# Editing an antibody against a NusA N-terminal domain-containing protein

The target was a NusA N-terminal domain-containing protein from the Terrabacteria group.

Target sequence: MDIDLSILRMLGREKEIKFEVLVEAIEQALLNAYLKTPGAYDQARAVVDRKTGHVVVWATEFDNDDNAIGEFEDT

Starting antibody Fv, numbered sequentially along each chain: VH: EVQLVESGGGLVQPGGSLRLSCAASGFTISDYYMHWVRQAPGKGLEWVASIDDDGSYTYYADSVKGRFTISADTSKNTAYLQMNSLRAEDTAVYYCARFDPGGYGRPSGQDDYWGQGTLVTVSS VL: DIQMTQSPSSLSASVGDRVTITCRASQSTSKPVAWYQQKPGKAPKLLIYSTYFLQSGVPSRFSGSRSGTDFTLTISSLQPEDFATYYCQQESVAFWTFGQGTKVEIK

Here is the predicted structure of the unmutated complex.
């Protein structure tokens, strides 16, 4: 899923809202939707690539002792 | 070797202007967001401003909006902070820092680096 | 805007003690937190990025964790070189918010 960055930039100019304010609001909304899906990981973040508009969800992997060992993309 | 070297600090009277420079080496500033952070004597860290990796957007703390302007010159690999209408409360050490925005196949935040700071003193 | 409230503002501990510093976000947030160490007269040094992960060259006695809106930096066995002020920071690409800082003094 890709966000149309040109539309987002146009909306930001029309509403006088800076690009990063809009992108961060979209990332929060995408994360909230992701967390409602079955199998969603509790420790995750949604990232919109600022160059392409591509959306990635990064989830944190934990070992059996609850240590964070890395991040992975959850499609 | 990555380096960020701030310069241009000094003593200035209230209402005056000063331009800080942040000269980068060992990396290309157009690959990073550049930030200015200040620290008043004996106080904590306060974010001041940032500029995106291609210079299209700038962001400011409310305390400096309208008075300070961040910019970048990629041909000199240098970021700047133009400070106008200076006040005593602007007295601080000013640090520049880089931030990896992350992107294609790479998570953000891993390659932060800070300069050693330059002192700005605003006093009669 | 999210505020980061850091506690305690200062603490004293002995070499070998376990030290815990907490930073609370003012509302639920998906954004990760960084932790910095600052010694007098020096620039801040990144210890922990993305809430959990040690920056290269940082000793393994430092760790980061999260519970809800509470983010925690832990020093498992305090060393004399850990005398410093510690700051949390909400990691945003364009906007940074720092906690007020925690001064760690070694008895």
């Amino acid at each position: 899923m890709d966000i149309d960055l040109s539309i987002l930039r146009m909306l930001g100019r029309e509403k006088e809202i800076k690009f990063e304010v809009l992108v961060e609001a979209i990332e929060q909304a995408l994360l909230n939707a992701y967390l409602k899906t079955p199998g969603a990981y509790d420790q995750a973040r949604a990232v919109v690539d600022r160059k392409t508009g591509h959306v990635v969800v990064w989830a944190t992997e934990f070992d059996n002792d609850d240590n964070a060992i890395g991040e992975f993309e959850d499609t | 070797e990555v380096q960020l070297v701030e310069s241009g600090g000094g003593l200035v009277q209230p209402g005056g202007s000063l331009r800080l420079s942040c000269a980068a080496s060992g990396f290309t500033i157009s690959d990073y967001y550049m930030h200015w952070v200040r620290q008043a004597p004996g106080k904590g860290l306060e974010w001041v401003a940032s500029i995106d990796d291609d210079g299209s957007y700038t962001y400011y703390a409310d305390s400096v909006k309208g008075r300070f302007t961040i910019s970048a010159d990629t041909s000199k690999n240098t970021a700047y902070l133009q400070m106008n209408s200076l006040r005593a409360e602007d007295t601080a050490v000013y640090y520049c820092a880089r931030f990896d925005p992350g992107g294609y196949g790479r998570p953000s935040g891993q390659d932060d680096y800070w300069g050693q700071g330059t002192l700005v003193t605003v006093s009669s | 805007d999210i505020q980061m409230t850091q506690s305690p503002s200062s603490l004293s501990a002995s070499v070998g003690d376990r030290v815990t510093i907490t930073c609370r976000a003012s509302q639920s947030t998906s954004k990760p937190v960084a932790w910095y160490q600052q010694k007098p007269g020096k620039a801040p040094k990144l210890l922990i990025y993305s809430t959990y992960f040690l920056q290269s060259g940082v000793p393994s006695r430092f760790s980061g964790s999260r519970s809800g809106t509470d983010f925690t930096l832990t020093i498992s066995s305090l060393q004399p070189e850990d005398f410093a002020t510690y700051y949390c920071q909400q990691e945003s690409v364009a906007f940074w918010t720092f906690g007020q800082g925690t001064k760690v003094e070694i008895k």

All structures and binding outcomes here were computed by a prediction model, not measured.

## The contacts around target Glu20

The first mutant, heavy-chain Y33K + light-chain S30H, was predicted to bind worse than the starting design, the initial baseline. Heavy-chain Tyr33 had hydrogen-bonded to target Glu20, which the lysine only grazed despite its complementary charge. Light-chain His30 lay against target Leu31 and Leu35 but lacked the serine's hydrogen bond to Gln28. Either edit could have been responsible.

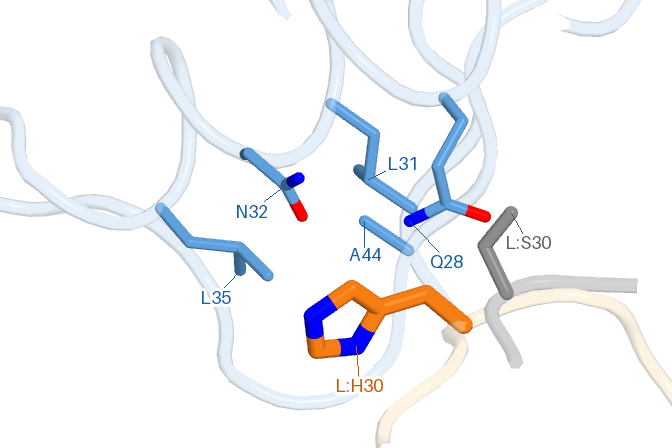
Light-chain S30H near target Gln28, Leu31 and Leu35, with the old side chain gray, the new one orange and target residues blue. Throughout, dashed lines are the polar contacts of just the one model drawn; some don't hold up in repeat predictions, and the text doesn't count them.

Heavy-chain Y59R + light-chain Y52L brought a large predicted loss. Heavy-chain Tyr59 had rested on target Lys18 and Glu20 and hydrogen-bonded to the Glu20 backbone. Light-chain Tyr52 had covered target Thr60, Phe62 and Ala68 and bonded to Gln43. With both rings gone, the antibody could not be placed reliably, so the new contacts were unknown.

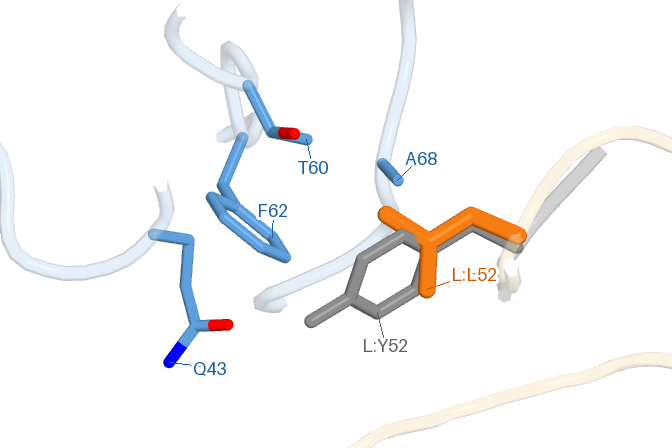
Light-chain Y52L, laid onto the earlier pose, beside target Gln43, Thr60, Phe62 and Ala68.

With heavy-chain Y57Q + light-chain F95N, predicted binding was essentially unchanged. Heavy-chain Gln57 kept the tyrosine's contact with target Phe19 and added a hydrogen bond to its backbone. Light-chain Asn95 gave up the phenylalanine's contacts with target Glu20 and Val21. Gains and losses may have cancelled, and the baseline stayed.

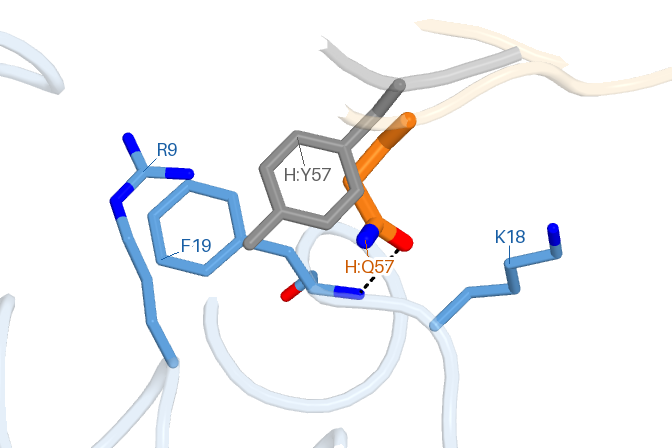
Heavy-chain Y57Q beside target Arg9, Lys18 and Phe19.

Heavy-chain Y59G alone was expected to hurt. Glycine offered no replacement for the tyrosine's ring or hydroxyl at target Lys18 and Glu20. The backbone of neighboring heavy-chain Thr58 also lost its hydrogen bond to Lys18, suggesting that Tyr59 steadied the surrounding contacts.

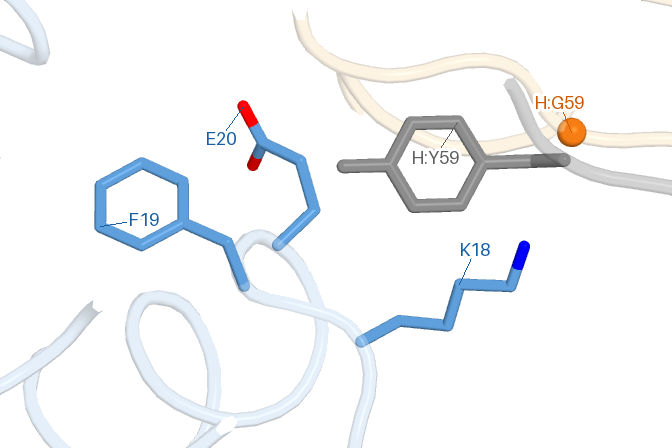
Heavy-chain Y59G beside target Lys18, Phe19 and Glu20.

## CDR-H3 and the loops around it

Heavy-chain G103Y + light-chain F53R was predicted to boost binding and became the baseline. Heavy-chain Gly103 had only brushed target Asp49, whereas the tyrosine lay against Arg50 and Lys51, whose long aliphatic stems can suit an aromatic ring. Light-chain Arg53 gave up the phenylalanine's packing on target Ala68, Gly70 and Glu71, making only slight contact with Trp58 and Glu71. The edits' separate contributions were unknown.

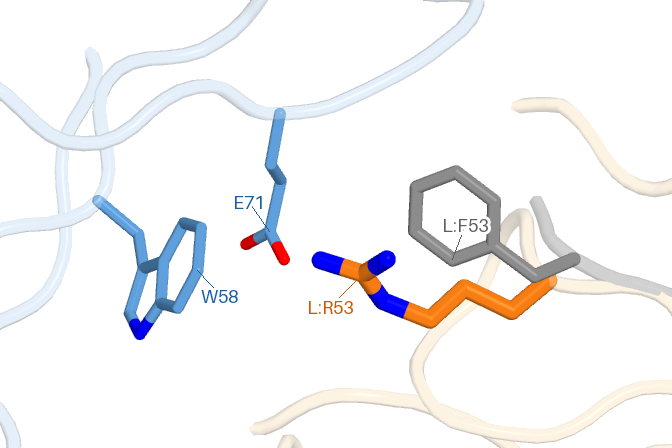
Light-chain F53R near target Trp58 and Glu71, with the old binder laid onto the new pose.

Predicted binding was improved by heavy-chain P107S + light-chain S92T, and this pair was also carried forward. The edited sites did not explain why: neither proline nor serine at heavy-chain 107 held the target, and light-chain Thr92 lost the serine's hydrogen bond to target Glu24. Elsewhere, heavy-chain Tyr57 gained hydrogen bonds to the backbones of target Arg9 and Arg13, and the heavy-chain Asp31 backbone bonded to target Lys51. Heavy-chain Tyr103, however, left Arg50 and Lys51. The loops may have settled differently overall.

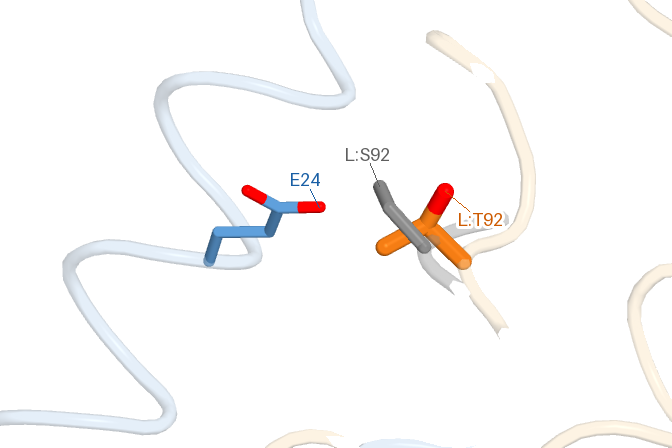
Light-chain S92T beside target Glu24.

Heavy-chain G102K + G105L was predicted to bind far worse. The glycines had sat lightly against the target, Gly102 by Asp49 and Lys51 and Gly105 by Trp58. The new lysine found no lasting partner, the leucine met target Asp49, and the pose shifted, costing heavy-chain Tyr57 its bond to target Arg9. Glycine permits tight turns and close approach, either of which this loop may have needed.

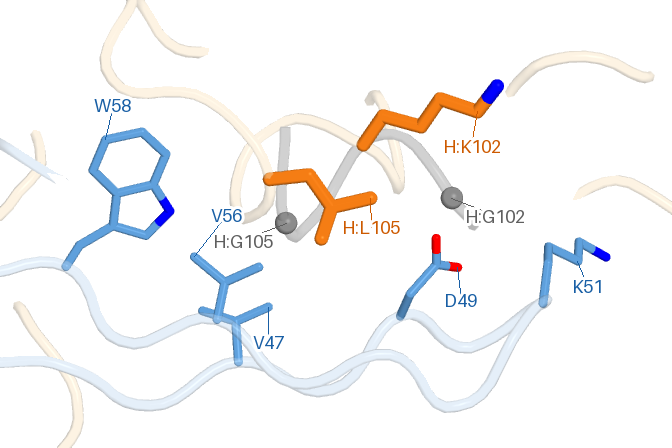
Heavy-chain G102K + G105L near target Asp49, Lys51 and Trp58.

## The tyrosines of CDR-H2, CDR-L2 and CDR-H3

Heavy-chain Y59S was predicted to diminish binding. Serine retained a hydroxyl but made none of the tyrosine's contacts with target Lys18 and Glu20, presumably because it was too short. Heavy-chain Tyr57 also lost its hold on target Arg9, Arg13 and Phe19.

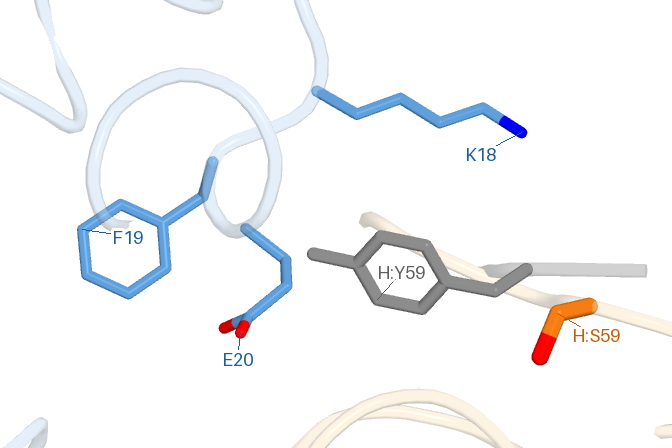
Heavy-chain Y59S beside target Lys18, Phe19 and Glu20.

For heavy-chain S107R + light-chain Y52L, predicted binding was reduced. Heavy-chain Arg107 merely skimmed target Trp58, where serine had made no stable contact. Light-chain Tyr52 by now spanned target Ala68 through Glu71, while leucine reached only Ala68 and Gly70. A flat ring plausibly covered this strand better, although the arginine may have shared the blame.

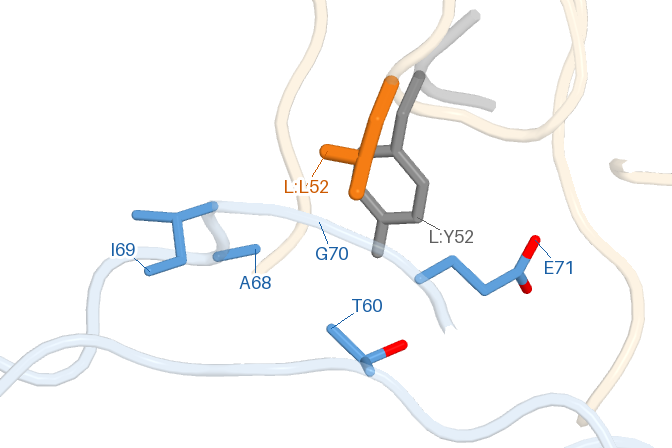
Light-chain Y52L beside target Ala68, Ile69, Gly70 and Glu71.

Heavy-chain Y59F + Y104I was expected to hurt badly. Heavy-chain Phe59 still touched target Lys18 but, lacking the hydroxyl, lost the hydrogen bond to the Glu20 backbone, and the packing there went too. Heavy-chain Tyr33 also let go of Glu20. The isoleucine contacted target Val56 where Tyr104 had contacted Val47. The missing hydroxyl was a plausible cause, but this pair did not isolate it.

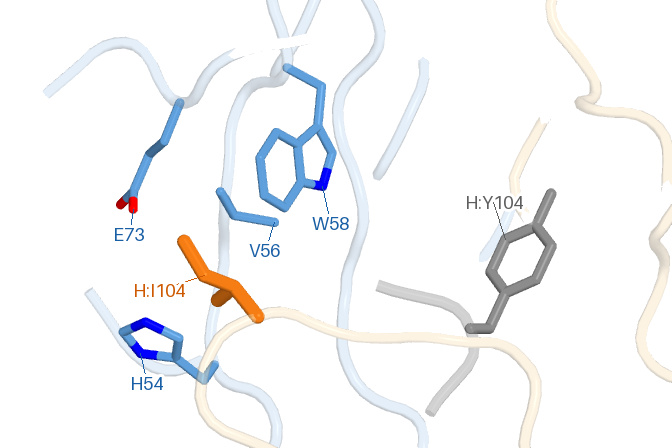
Heavy-chain Y104I near target His54, Val56 and Trp58, with the old binder laid onto the new pose.

## CDR-H3 against the target's strands

Heavy-chain G105F + S107T gave a steep predicted loss. The phenylalanine pressed against target Asp49, His54 and Val56, more contact than glycine had made with Trp58, while the threonine stayed as uninvolved as the serine. Heavy-chain Tyr57 lost its bond to target Arg13, but the contacts hardly explained so large a drop. Bulk at heavy-chain 105 may have strained the loop.

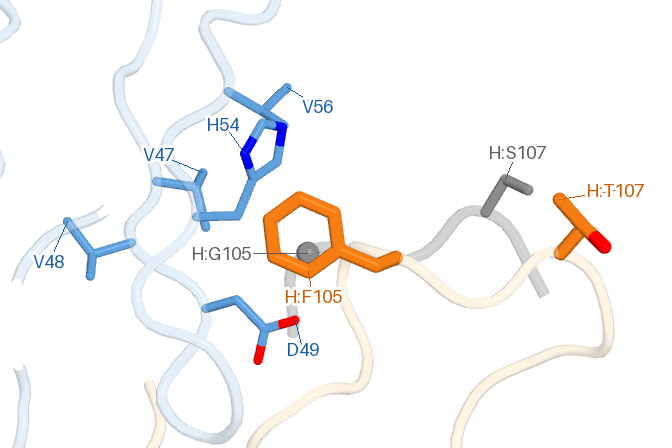
Heavy-chain G105F + S107T near target Asp49, His54 and Val56, with the old binder laid onto the new pose.

Predicted binding was sharply reduced by heavy-chain G102E + light-chain P32W. Where glycine had made only light contact, the glutamate leaned on target Lys51 but brought its negative charge close to Asp49. The tryptophan kept the proline's contact with target Arg45 and added Glu71, while light-chain Lys31 slipped off target Glu24. Repulsion could have contributed, but the oppositely charged lysine at heavy-chain 102 had also been part of a predicted loss, so removing glycine may have mattered more.

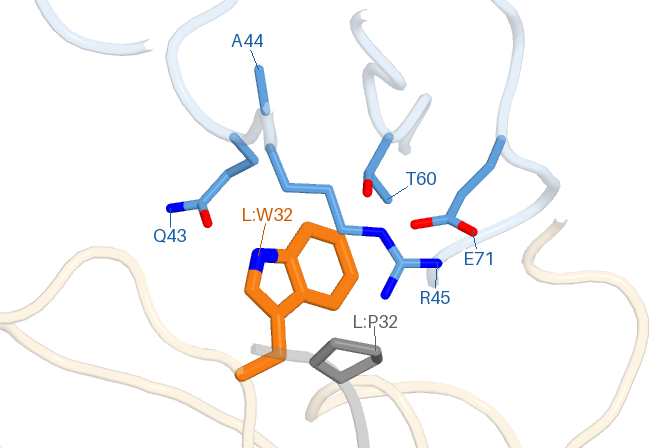
Light-chain P32W near target Arg45 and Glu71.

Heavy-chain Y104T was predicted to bind better and became the baseline. The tyrosine had rested on target Val47. Threonine nestled against Val47, Asp49 and Val56, and its backbone hydrogen-bonded to target Trp58. Heavy-chain Arg106 also gained packing on target Val56, a hydrogen bond to His54 and a salt bridge to Glu73. A compact, polar side chain apparently let the loop settle onto these strands. The similarly branched isoleucine had brought no such gain, though it had been paired with Y59F.

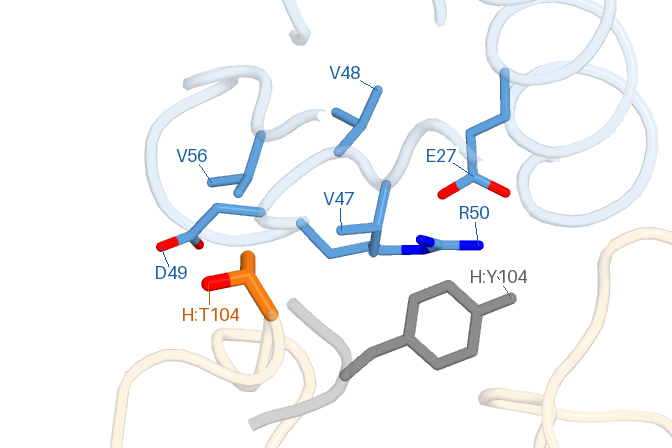
Heavy-chain Y104T beside target Val47, Asp49 and Val56.

## Across the CDR-H2, CDR-H3 and light-chain contacts

Heavy-chain Y59I was predicted to diminish binding greatly. Isoleucine only grazed target Lys18 and lost both the packing and the hydrogen bond at Glu20. Together with the glycine and serine mutants, this suggested that neither hydrophobic bulk nor a hydroxyl on a short side chain could stand in for tyrosine.

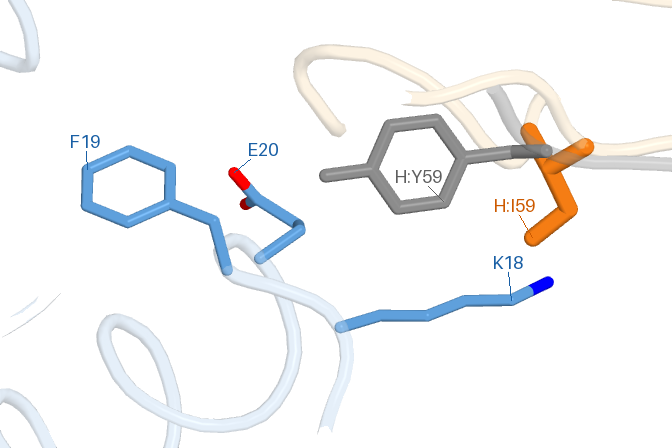
Heavy-chain Y59I beside target Lys18, Phe19 and Glu20.

A large predicted loss followed heavy-chain G105P + light-chain Y52H. Proline sat more firmly on target Trp58 than glycine had, but heavy-chain Thr104 lost its backbone bond to that residue and heavy-chain Arg106 lost its bond to target His54. The rigid proline may have bent the loop out of register. Light-chain His52, like leucine before it, kept target Ala68 and Gly70 but missed Ile69 and Glu71.

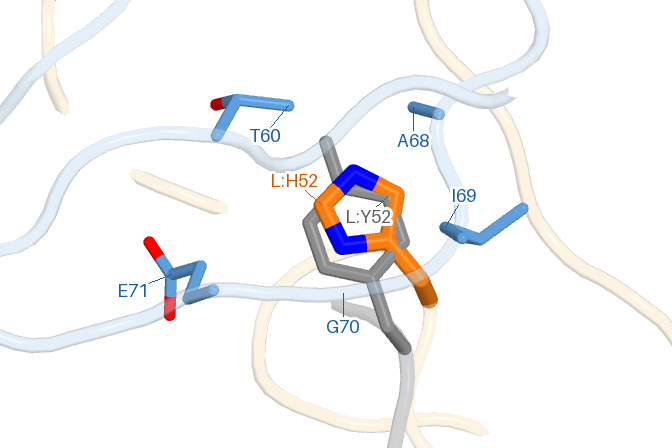
Light-chain Y52H beside target Ala68, Ile69, Gly70 and Glu71.

## CDR-L1 beside the target's helix

Light-chain S30A left predicted binding about level, and the baseline stayed. The serine no longer had its starting hydrogen bond and only brushed target Gln28, Leu31, Ala44 and Arg45. Alanine kept these faint contacts except the one with Gln28, so the hydroxyl seemed dispensable.

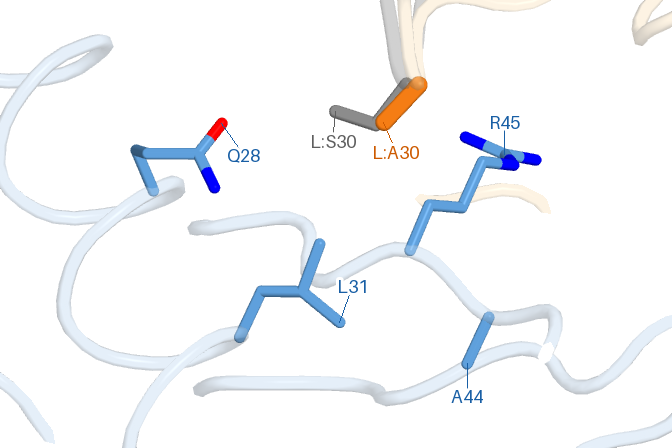
Light-chain S30A near target Gln28, Leu31, Ala44 and Arg45.

Light-chain S30T was expected neither to help nor to hurt, and was not kept. Threonine touched the same target residues as serine, just as lightly, and its extra methyl group apparently found nothing to fill.

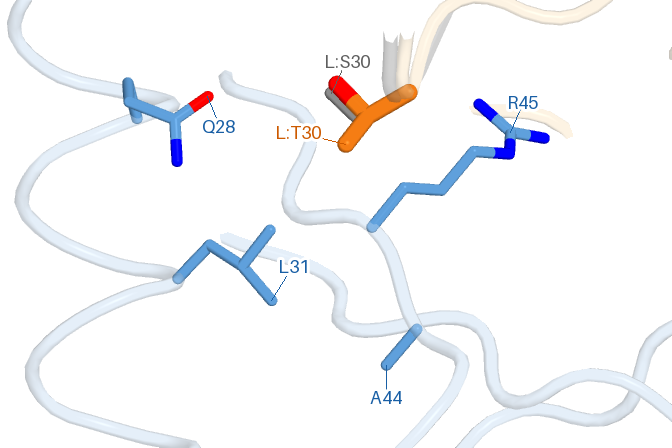
Light-chain S30T near target Gln28, Leu31, Ala44 and Arg45.

## What this target wants from a binder

The best design carried heavy-chain G103Y + Y104T + P107S and light-chain F53R + S92T. Its interface was modelled with confidence, and it was predicted to bind far better than the start.

Final sequence: VH: EVQLVESGGGLVQPGGSLRLSCAASGFTISDYYMHWVRQAPGKGLEWVASIDDDGSYTYYADSVKGRFTISADTSKNTAYLQMNSLRAEDTAVYYCARFDPGYTGRSSGQDDYWGQGTLVTVSS VL: DIQMTQSPSSLSASVGDRVTITCRASQSTSKPVAWYQQKPGKAPKLLIYSTYRLQSGVPSRFSGSRSGTDFTLTISSLQPEDFATYYCQQETVAFWTFGQGTKVEIK

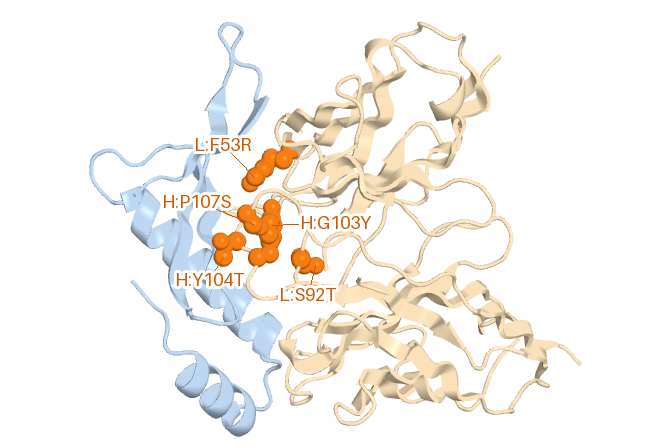
The final complex, with the target pale blue, the binder pale orange and side chains that differ from the start as orange spheres.

The predictions favored tyrosine at heavy-chain 59, with its ring against target Lys18 and Glu20 and its hydroxyl reaching the Glu20 backbone. Every mutant that replaced it was predicted to bind worse. Around it, heavy-chain Tyr33 bonded to target Glu20, Tyr57 covered target Lys18 and Phe19, and Asp52 paired with target Arg9.

On the target's strands, they favored compact threonine at heavy-chain 104, the only kept edit tested alone, with heavy-chain Arg106 reaching target His54, Trp58 and Glu73. They also leaned toward tyrosine at light-chain 52, broad enough to span target Ala68 through Glu71, and glycine at heavy-chain 102 and 105, although those positions were only edited in pairs. Light-chain 30 accepted serine, alanine or threonine about equally.

The changes to avoid, by these predictions, were removing heavy-chain Tyr59, shrinking light-chain Tyr52, and putting charged, bulky or rigid residues in place of heavy-chain Gly102 and Gly105, even where they added contact.